User: The target is a helix-turn-helix transcriptional regulator from Eubacteriales: MGLMQKEVADLIGISRGHYIDFEVGYVDYYPKEIVDKLPAVYKIPVDDLLDDYNRFLYKGQGKMIREYRESLGLQKKPFARLIGVDPNLLRAWEADQKRMNINSWEKYFKNLIKA

The starting antibody Fv, with its heavy chain (HC) and light chain (LC) each numbered sequentially, is: VH: EVQLVESGGGLVQPGGSLRLSCAASGFILWDFYMNWVRQAPGKGLEWVGEIKHSMTSYTTHYAESVKGRFTISRDDSKNSLYLQMNSLKTEDTAVYYCARLPRLSAPFVENIVNEQPWGQGTTVTVSS VL: DIVMTQTPLSLSVTPGQPASISCKSSQSLVNSFGISLLNWVLQKPGQSPQRLIYEVSNRDSGVPDRFSGSGSGTDFTLKISRVEAEDVGVYYCMQLYDGFTFGQGTKLEIK

Predicted starting complex, target first:
């Protein structure tokens, strides 16, 4: 905004090259520890800094999936069948054992779960 | 074709016990969370409890008025839901319904998931 | 526990006239997804309860468009634009946010 890339990188504790990768979109995912530092740097709420995918991840992928499924009143296997995802992958996503990539989020959850 | 049918109601004395059954057809009961709701004579609806998993699993939730006295269970082989009622009080006199009570709909999926079936009820009378 | 308060508890309406039922919750019913978890349930005489409106304003299949739900947060309203004889019964608002709680019910009768 009015800060050099080096200054922002120093404030959040990462390399300038790593910060540039975030800024130009080489990565589709922002780690929570980095996202937590951004409001202090940019002086705006974290929800206004994140795209829908990163907001979903930041709010807790497993928590978001589980809350939605439980709101439908469904066990894991029938929910996986309903949305057309592998039950083992759903279990890993709900347990936060595997990060959902952006392609999977767009395919299965973008239109189901509004973050 | 989705149906819930309750049975097992009757007359029982205070302090007694009774077990209600709910037979499901047209869907696989085990896929869904299930609920019991009751209605005392001339009164409104009161939620009794919800079961998410089998009776051997700790995923049940109960209204405070029945906690410790009522137990919800399910039998996958019979596609049936049960309500075990112990230490019955006159205040437990009611029609008891089993029901599926989803909190949200999945509106882009035309599926039984979006339905809210209720049984026809079974009457429990707790009286001396 | 979340307390649900309905007013009025009884309503006597001339056929063709509008009716309005208020429901207030003791706390917000908005979930993590920004959806208010409030349904309306109708129990006609001698029948089991049936869902009428879900998620505040969505009519269930087969519910006439003279029924409408509205509201936000803690204040909710069910309106019937023109009451018909088949609308007789007891209307309950129902919160689904934390456990399940019904309002006291509103008995609708024809004058």
């Amino acid at each position: 905004m009015g800060l050099m890339q080096k200054e922002v990188a120093d404030l959040i504790g990462i390399s300038r090259g790593h910060y540039i990768d975030f800024e130009v979109g080489y990565v589709d995912y922002y780690p929570k520890e980095i996202v937590d530092k951004l409001p202090a740097v940019y002086k705006i709420p974290v929800d206004d800094l994140l795209d829908d995918y990163n907001r979903f991840l930041y709010k807790g992928q497993g928590k978001m999936i589980r809350e939605y499924r439980e709101s439908l009143g469904l066990q894991k296997k029938p929910f996986a069948r309903l949305i057309g995802v592998d039950p083992n992958l759903l279990r890993a996503w709900e347990a936060d054992q595997k990060r959902m990539n952006i392609n999977s989020w767009e395919k299965y959850f973008k239109n189901l779960i509004k973050a | 074709e989705v149906q819930l049918v309750e049975s097992g109601g009757g007359l029982v004395q205070p302090g007694g016990s009774l077990r209600l059954s709910c037979a499901a057809s047209g869907f696989i009961l085990w896929d869904f969370y299930m609920n019991w709701v009751r209605q005392a004579p001339g009164k409104g609806l009161e939620w009794v409890g919800e079961i998410k998993h089998s009776m051997t699993s700790y995923t049940t939730h109960y209204a405070e008025s029945v906690k410790g006295r009522f137990t919800i269970s399910r039998d996958d082989s019979k596609n049936s839901l049960y309500l075990q009622m112990n230490s019955l009080k006159t205040e437990d006199t009611a029609v008891y319904y089993c029901a599926r009570l989803p909190r949200l709909s999945a509106p882009f999926v035309e599926n039984i998931v979006n339905e809210q079936p209720w049984g026809q009820g079974t009457t429990v009378t707790v009286s001396s | 526990d979340i307390v649900m308060t309905q007013t009025p508890l009884s309503l006597s309406v001339t056929p063709g006239q509008p009716a309005s039922i208020s429901c207030k919750s003791s706390q917000s019913l908005v979930n993590s997804f920004g959806i208010s978890l409030l349904n309306w349930v109708l129990q006609k005489p001698g029948q089991s309860p049936q869902r009428l409106i879900y998620e505040v304003s969505n009519r269930d299949s087969g519910v006439p468009d003279r029924f409408s739900g509205s509201g936000s947060g803690t204040d909710f309203t069910l309106k019937i634009s023109r009451v018909e004889a088949e609308d007789v019964g007891v209307y309950y608002c129902m919160q689904l946010y934390d456990g399940f709680t019904f309002g006291q019910g509103t008995k609708l009768e024809i004058k």

Reply: Every structure and change in binding discussed here is a prediction, with no measurement behind it.

User: Does HC D31E help or hurt?

Reply: Neither, by prediction, so the starting design remains the incumbent. Like aspartate, glutamate at this CDR-H1 position makes a backbone hydrogen bond with target Gln75, rests against target Pro78 and forms a salt bridge with target Arg81. HC Tyr33 loses its packing against target Gln75, at no evident cost.

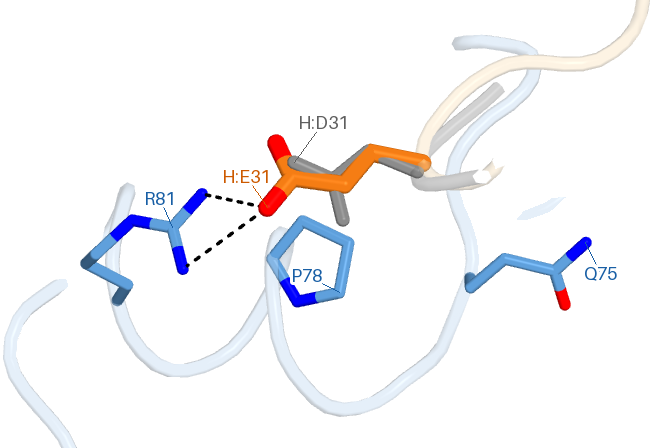
HC D31E is shown with target Gln75, Pro78 and Arg81, the old side chain in gray, the new in orange and the target in blue. Only one of the repeated predictions is pictured each time, with dashes for its possible hydrogen bonds; the description keeps to bonds found in a majority of the models.

User: Say what HC R103H does to the interaction with the target.

Reply: It loosens the predicted interaction sharply. HC Arg103, in CDR-H3, lies against target Ser71, and their backbones share a hydrogen bond. With histidine, no reliable binding arrangement emerges. The long, flexible side chain may help this backbone pairing form.

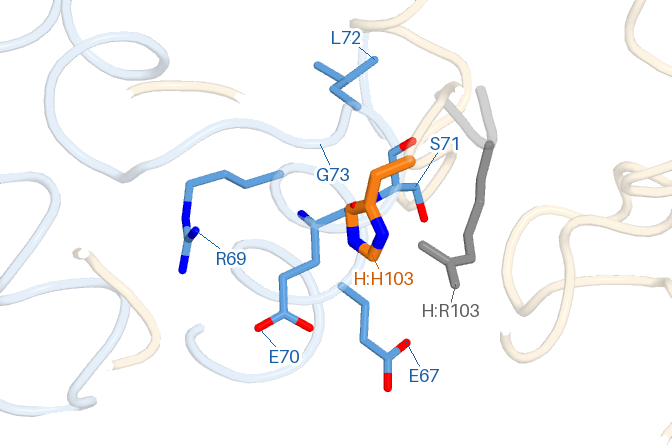
HC R103H is overlaid on the incumbent's pose near target Glu70, Ser71 and Leu72.

User: Can you tell me whether HC L104M/LC D98T damages the interface?

Reply: No, it is predicted to benefit binding, and this variant becomes the incumbent. HC Met104 keeps leucine's packing against target Tyr68 and Ser71, along with the backbone bond to the latter. LC position 98, in CDR-L3, has no lasting contact before or after. HC His53 gains packing against target Gln75, but the contacts do not reveal which mutation matters.

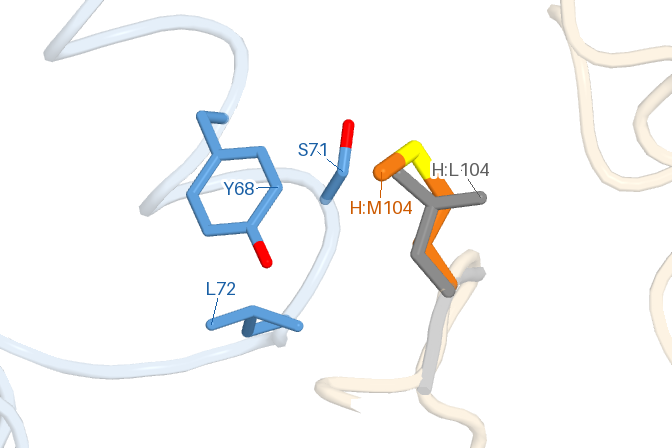
HC L104M is shown beside target Tyr68, Ser71 and Leu72.

User: If HC P102S/N111D goes in, is the complex more or less stable?

Reply: Much less stable, as modelled. In the incumbent, HC Pro102 only grazes target Ser71 and Leu72, and HC Asn111 grazes target Leu82. Such light contacts hardly explain why the variant cannot be placed reliably. A change in CDR-H3 shape or a new charge near leucine could be responsible.

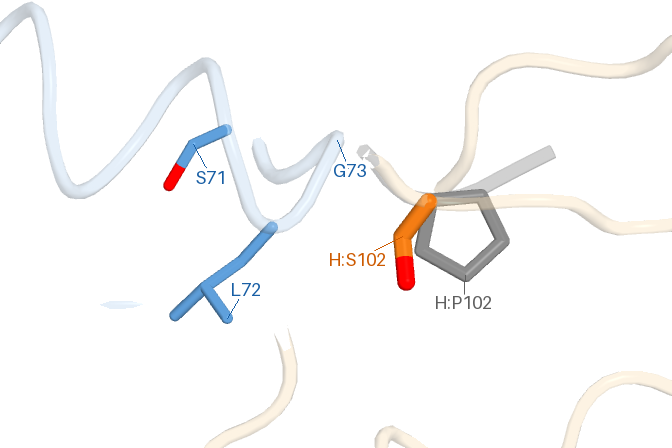
HC P102S is shown near target Ser71, Leu72 and Gly73.

User: Does HC S105P help or hurt?

Reply: It hurts predicted binding badly. HC Ser105 merely brushes target Tyr68 and Leu72, yet proline leaves no dependable complex. Proline restricts the backbone and removes its amide hydrogen, which may distort the neighboring stretch that pairs with target Ser71.

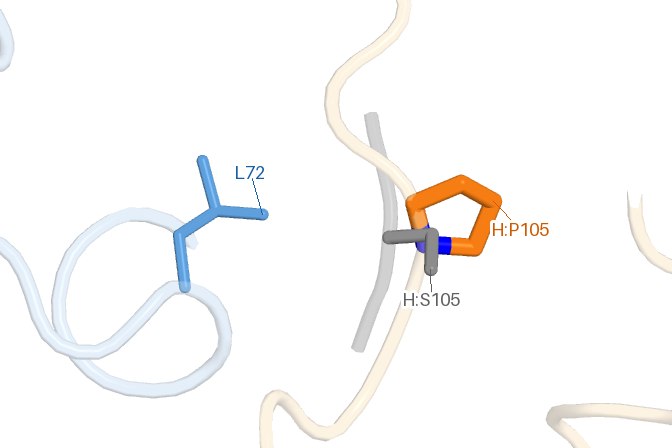
HC S105P is shown next to target Leu72.

User: What does HC K52N/R103Y do to the interaction?

Reply: It loosens it greatly in the prediction. The incumbent has a hydrogen bond between HC Lys52 and target Gln75, plus the pairing of HC Arg103 with target Ser71, whereas the variant's placement is uncertain. Losing arginine is a plausible cause, given the histidine result, but the lysine may matter too.

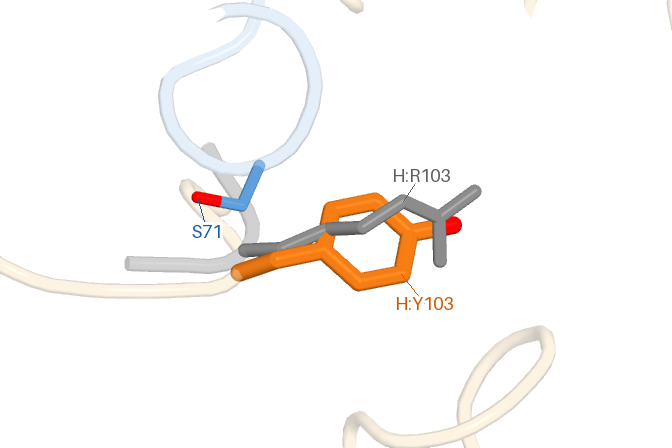
HC R103Y is shown beside target Ser71.

User: Would you be able to tell me whether HC A106I damages the interface?

Reply: No, binding is expected to benefit, and the mutation joins the incumbent. Alanine reaches only target Leu72, while isoleucine spans target Leu72, Leu82 and Leu112. HC Pro107 also meets target Leu112, although HC Val109 leaves target Leu82. The larger, branched side chain probably fills this hydrophobic patch more completely.

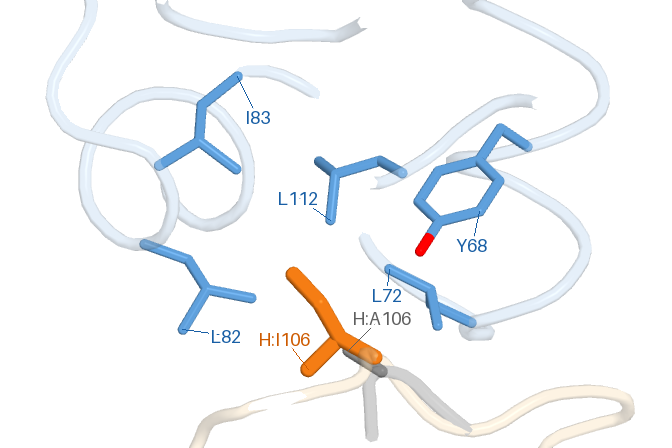
HC A106I is shown among target Tyr68, Leu72, Leu82, Ile83 and Leu112.

User: With HC M55D/T56N, would the complex be more or less stable?

Reply: More stable, by prediction, so both mutations are carried forward. Neither original CDR-H2 residue holds a steady contact. HC Asp55 now forms a salt bridge with target Arg69, and both packs against and hydrogen-bonds with target Gln75 and Lys76. HC Asn56 bonds to target Glu70. Nearby, HC Trp30 gains a hydrogen bond to target Gln75, and HC His53 gains one to the backbone of target Leu74. Short polar side chains seem to suit this charged surface, though their separate contributions are unknown.

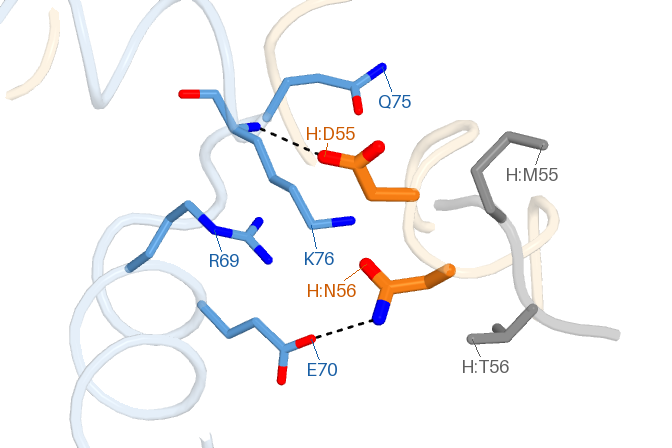
HC M55D/T56N is shown with target Arg69, Glu70, Gln75 and Lys76.

User: Does HC D31H/LC F33M help or hurt?

Reply: It hurts computed binding. Histidine retains the incumbent's contacts with target Gln75 and Pro78. In CDR-L1, LC Phe33 covers target Met64, Glu67, Tyr68 and Ile113, but methionine keeps only the last two. HC Asp55 also loses its salt bridge. The broad aromatic ring may cover this helix better, although neither mutation is tested alone.

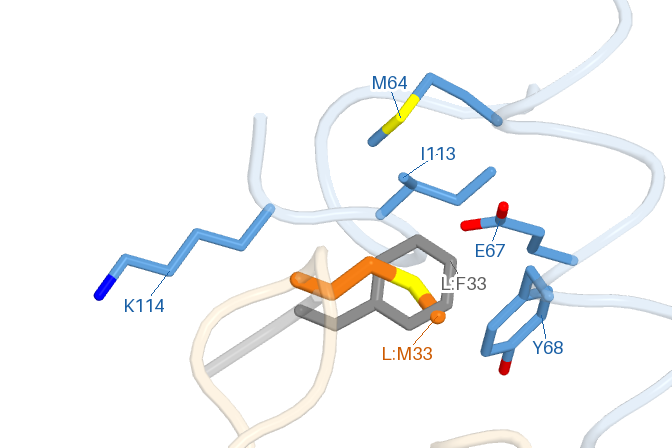
LC F33M is shown against target Met64, Glu67, Tyr68 and Ile113.

User: Say what HC D31Q/P102F does to the interaction.

Reply: It loosens the modelled interaction severely. In the incumbent, HC Asp31 contacts target Gln75 and Pro78, while HC Pro102 skims target Ser71 and Leu72. The variant gives no trustworthy structure to compare. Both variants that replace this proline fare very poorly, suggesting that it shapes CDR-H3, but each carries another mutation.

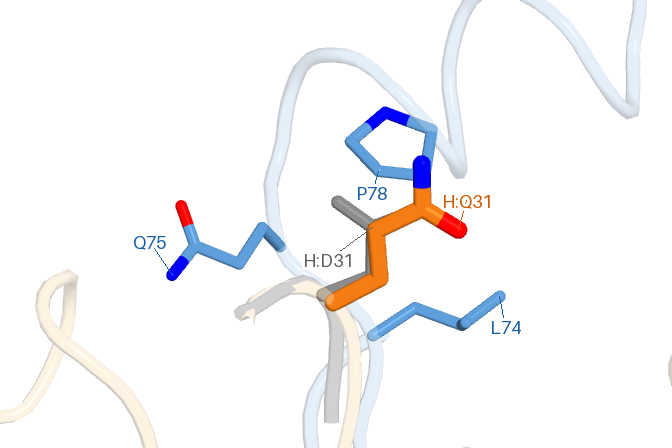
HC D31Q is shown near target Leu74, Gln75 and Pro78.

User: Can you tell me whether HC Y33K/S105V damages the interface?

Reply: Yes, predicted binding suffers heavily. HC Tyr33 lies against target Glu70 and Gly73 and pairs with the glycine's backbone, while HC Ser105 makes only glancing contact. The variant finds no convincing fit. Lysine may be a poor substitute for a flat ring over glycine, or valine may disturb CDR-H3.

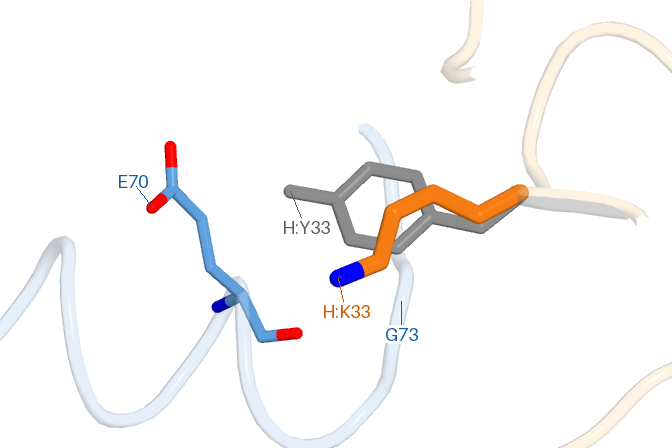
HC Y33K is overlaid on the incumbent's pose beside target Glu70 and Gly73.

User: If HC F32L goes into the binder, is the complex more or less stable?

Reply: Far less stable, according to the prediction. HC Phe32 presses against target Leu74, whereas leucine scarcely reaches target Gly73 and Leu74. HC Tyr33 loses its packing with target Glu70, and HC Asp55 loses its salt bridge and a hydrogen bond. A new bond from HC Arg100 to the backbone of target Leu72 does not compensate. The ring appears to support the surrounding contacts as well as its own.

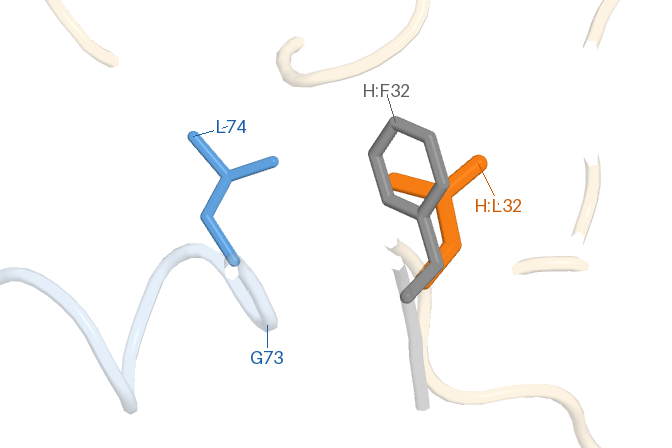
HC F32L is shown with target Gly73 and Leu74.

User: Does HC D31W/H53L help or hurt?

Reply: It is predicted to hurt. Tryptophan preserves the contacts with target Gln75 and Pro78. HC His53 hydrogen-bonds to the backbone of target Leu74 and Gln75, but leucine's side chain cannot, and it only rests against the glutamine. HC Trp30 and Asp55 also lose bonds to target Gln75. This points toward the histidine's loss, without clearing the tryptophan.

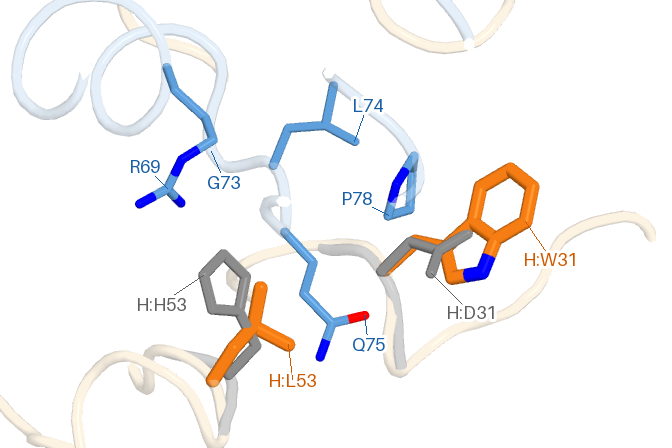
HC D31W/H53L is shown around target Leu74, Gln75 and Pro78.

User: What does HC H53N/S105P do to the interaction?

Reply: It loosens the computed interaction drastically. No credible complex shows whether asparagine can keep histidine's bonds to target Leu74 and Gln75. HC S105P alone is already very harmful in an earlier incumbent, so this variant says little about asparagine.

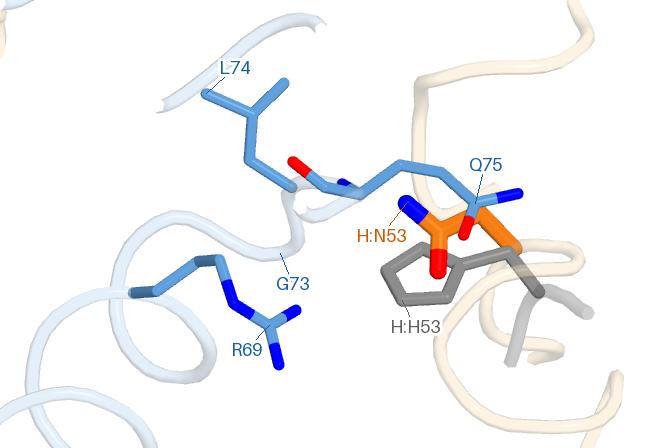
HC H53N is overlaid on the incumbent's pose near target Arg69, Gly73, Leu74 and Gln75.

User: Could you tell me whether HC D55Q/R103E damages the interface?

Reply: Yes, binding is expected to suffer greatly, and the variant has no well-defined placement. Glutamine removes the charge that pairs HC Asp55 with target Arg69. Glutamate reverses the charge of HC Arg103, beside a helix bearing target Glu67 and Glu70. Either change could contribute.

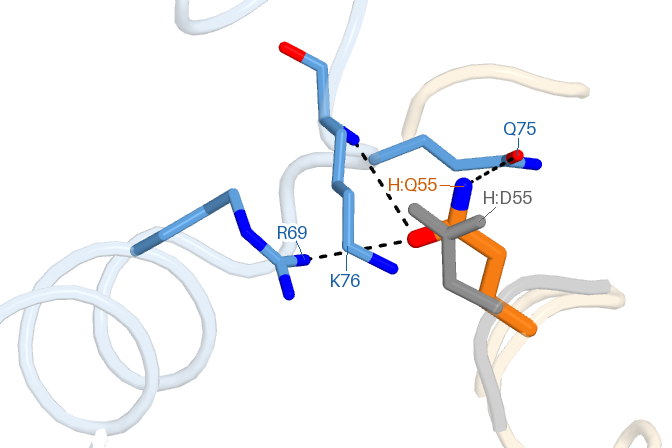
HC D55Q is shown with target Arg69, Gln75 and Lys76.

User: With HC I106N/P107T, would the complex be more or less stable?

Reply: Less stable, as modelled. Of the three target leucines that isoleucine touches, asparagine keeps only Leu82. Threonine gives up proline's packing against target Leu112 and just brushes target Tyr68 and Asn111. HC Phe108 and Val109 pick up contacts on the patch, but apparently too little to offset putting polar residues against a hydrophobic surface.

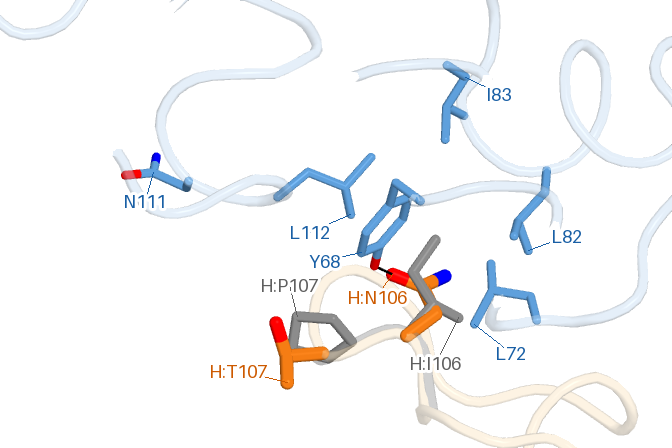
HC I106N/P107T is shown among target Tyr68, Leu72, Leu82, Asn111 and Leu112.

User: Does HC S54Q help or hurt?

Reply: Neither, in the prediction, and the incumbent stays. HC Ser54 hydrogen-bonds to target Gln75, which the new glutamine hardly touches, and HC Asp55 loses its packing against target Lys76. These particular contacts seem dispensable.

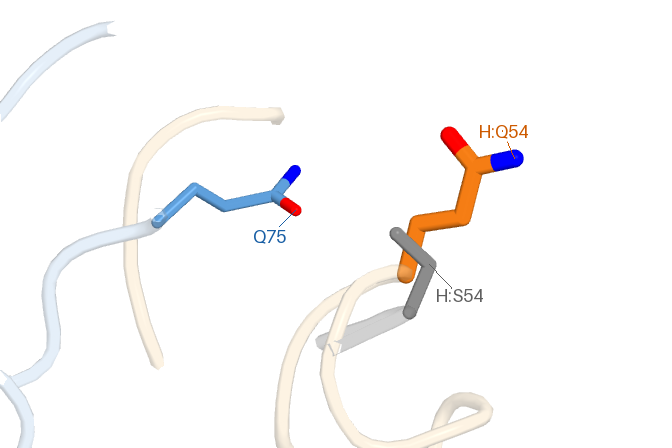
HC S54Q is shown beside target Gln75.

User: Which design ranks best overall?

Reply: The one carrying HC M55D/T56N/L104M/A106I and LC D98T. Its predicted binding is far better than the starting design's, with moderate confidence in the modelled interface. Its sequence is: VH: EVQLVESGGGLVQPGGSLRLSCAASGFILWDFYMNWVRQAPGKGLEWVGEIKHSDNSYTTHYAESVKGRFTISRDDSKNSLYLQMNSLKTEDTAVYYCARLPRMSIPFVENIVNEQPWGQGTTVTVSS VL: DIVMTQTPLSLSVTPGQPASISCKSSQSLVNSFGISLLNWVLQKPGQSPQRLIYEVSNRDSGVPDRFSGSGSGTDFTLKISRVEAEDVGVYYCMQLYTGFTFGQGTKLEIK

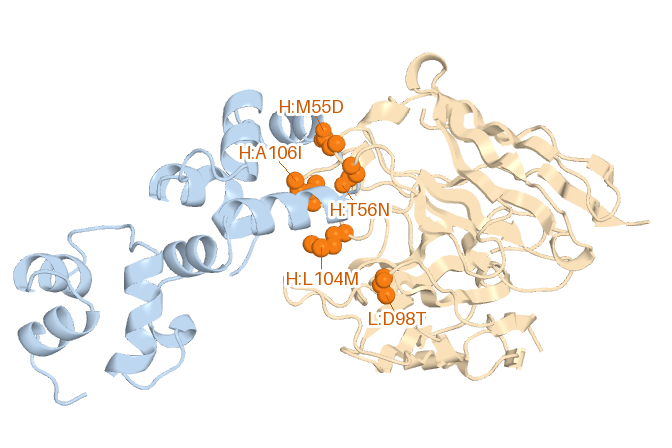
The whole final complex is shown with the target in pale blue, the binder in pale orange and the side chains that differ from the start as orange spheres.

User: What does this target want from a binder?

Reply: The predictions favor a sizeable hydrophobic side chain, such as isoleucine, at HC 106, covering target Leu72, Leu82 and Leu112 with HC Pro107 alongside. HC Arg103 and Met104 pair with the backbone of target Ser71, while LC Phe33 lays an aromatic ring against the same helix.

Around the target loop from Gly73 to Gln75, they favor aromatic rings at HC 32 and 33 and a hydrogen-bonding histidine at HC 53. Next to these, aspartate at HC 55 and asparagine at HC 56 together complement target Arg69 and Glu70. Glutamate at HC 31 and glutamine at HC 54 are tolerated.

They argue most directly against leucine at HC 32, histidine at HC 103 and proline at HC 105. On the weaker evidence of paired mutations, they also discourage replacing HC Pro102, making other substitutions at HC 103, and facing the leucine patch with polar side chains.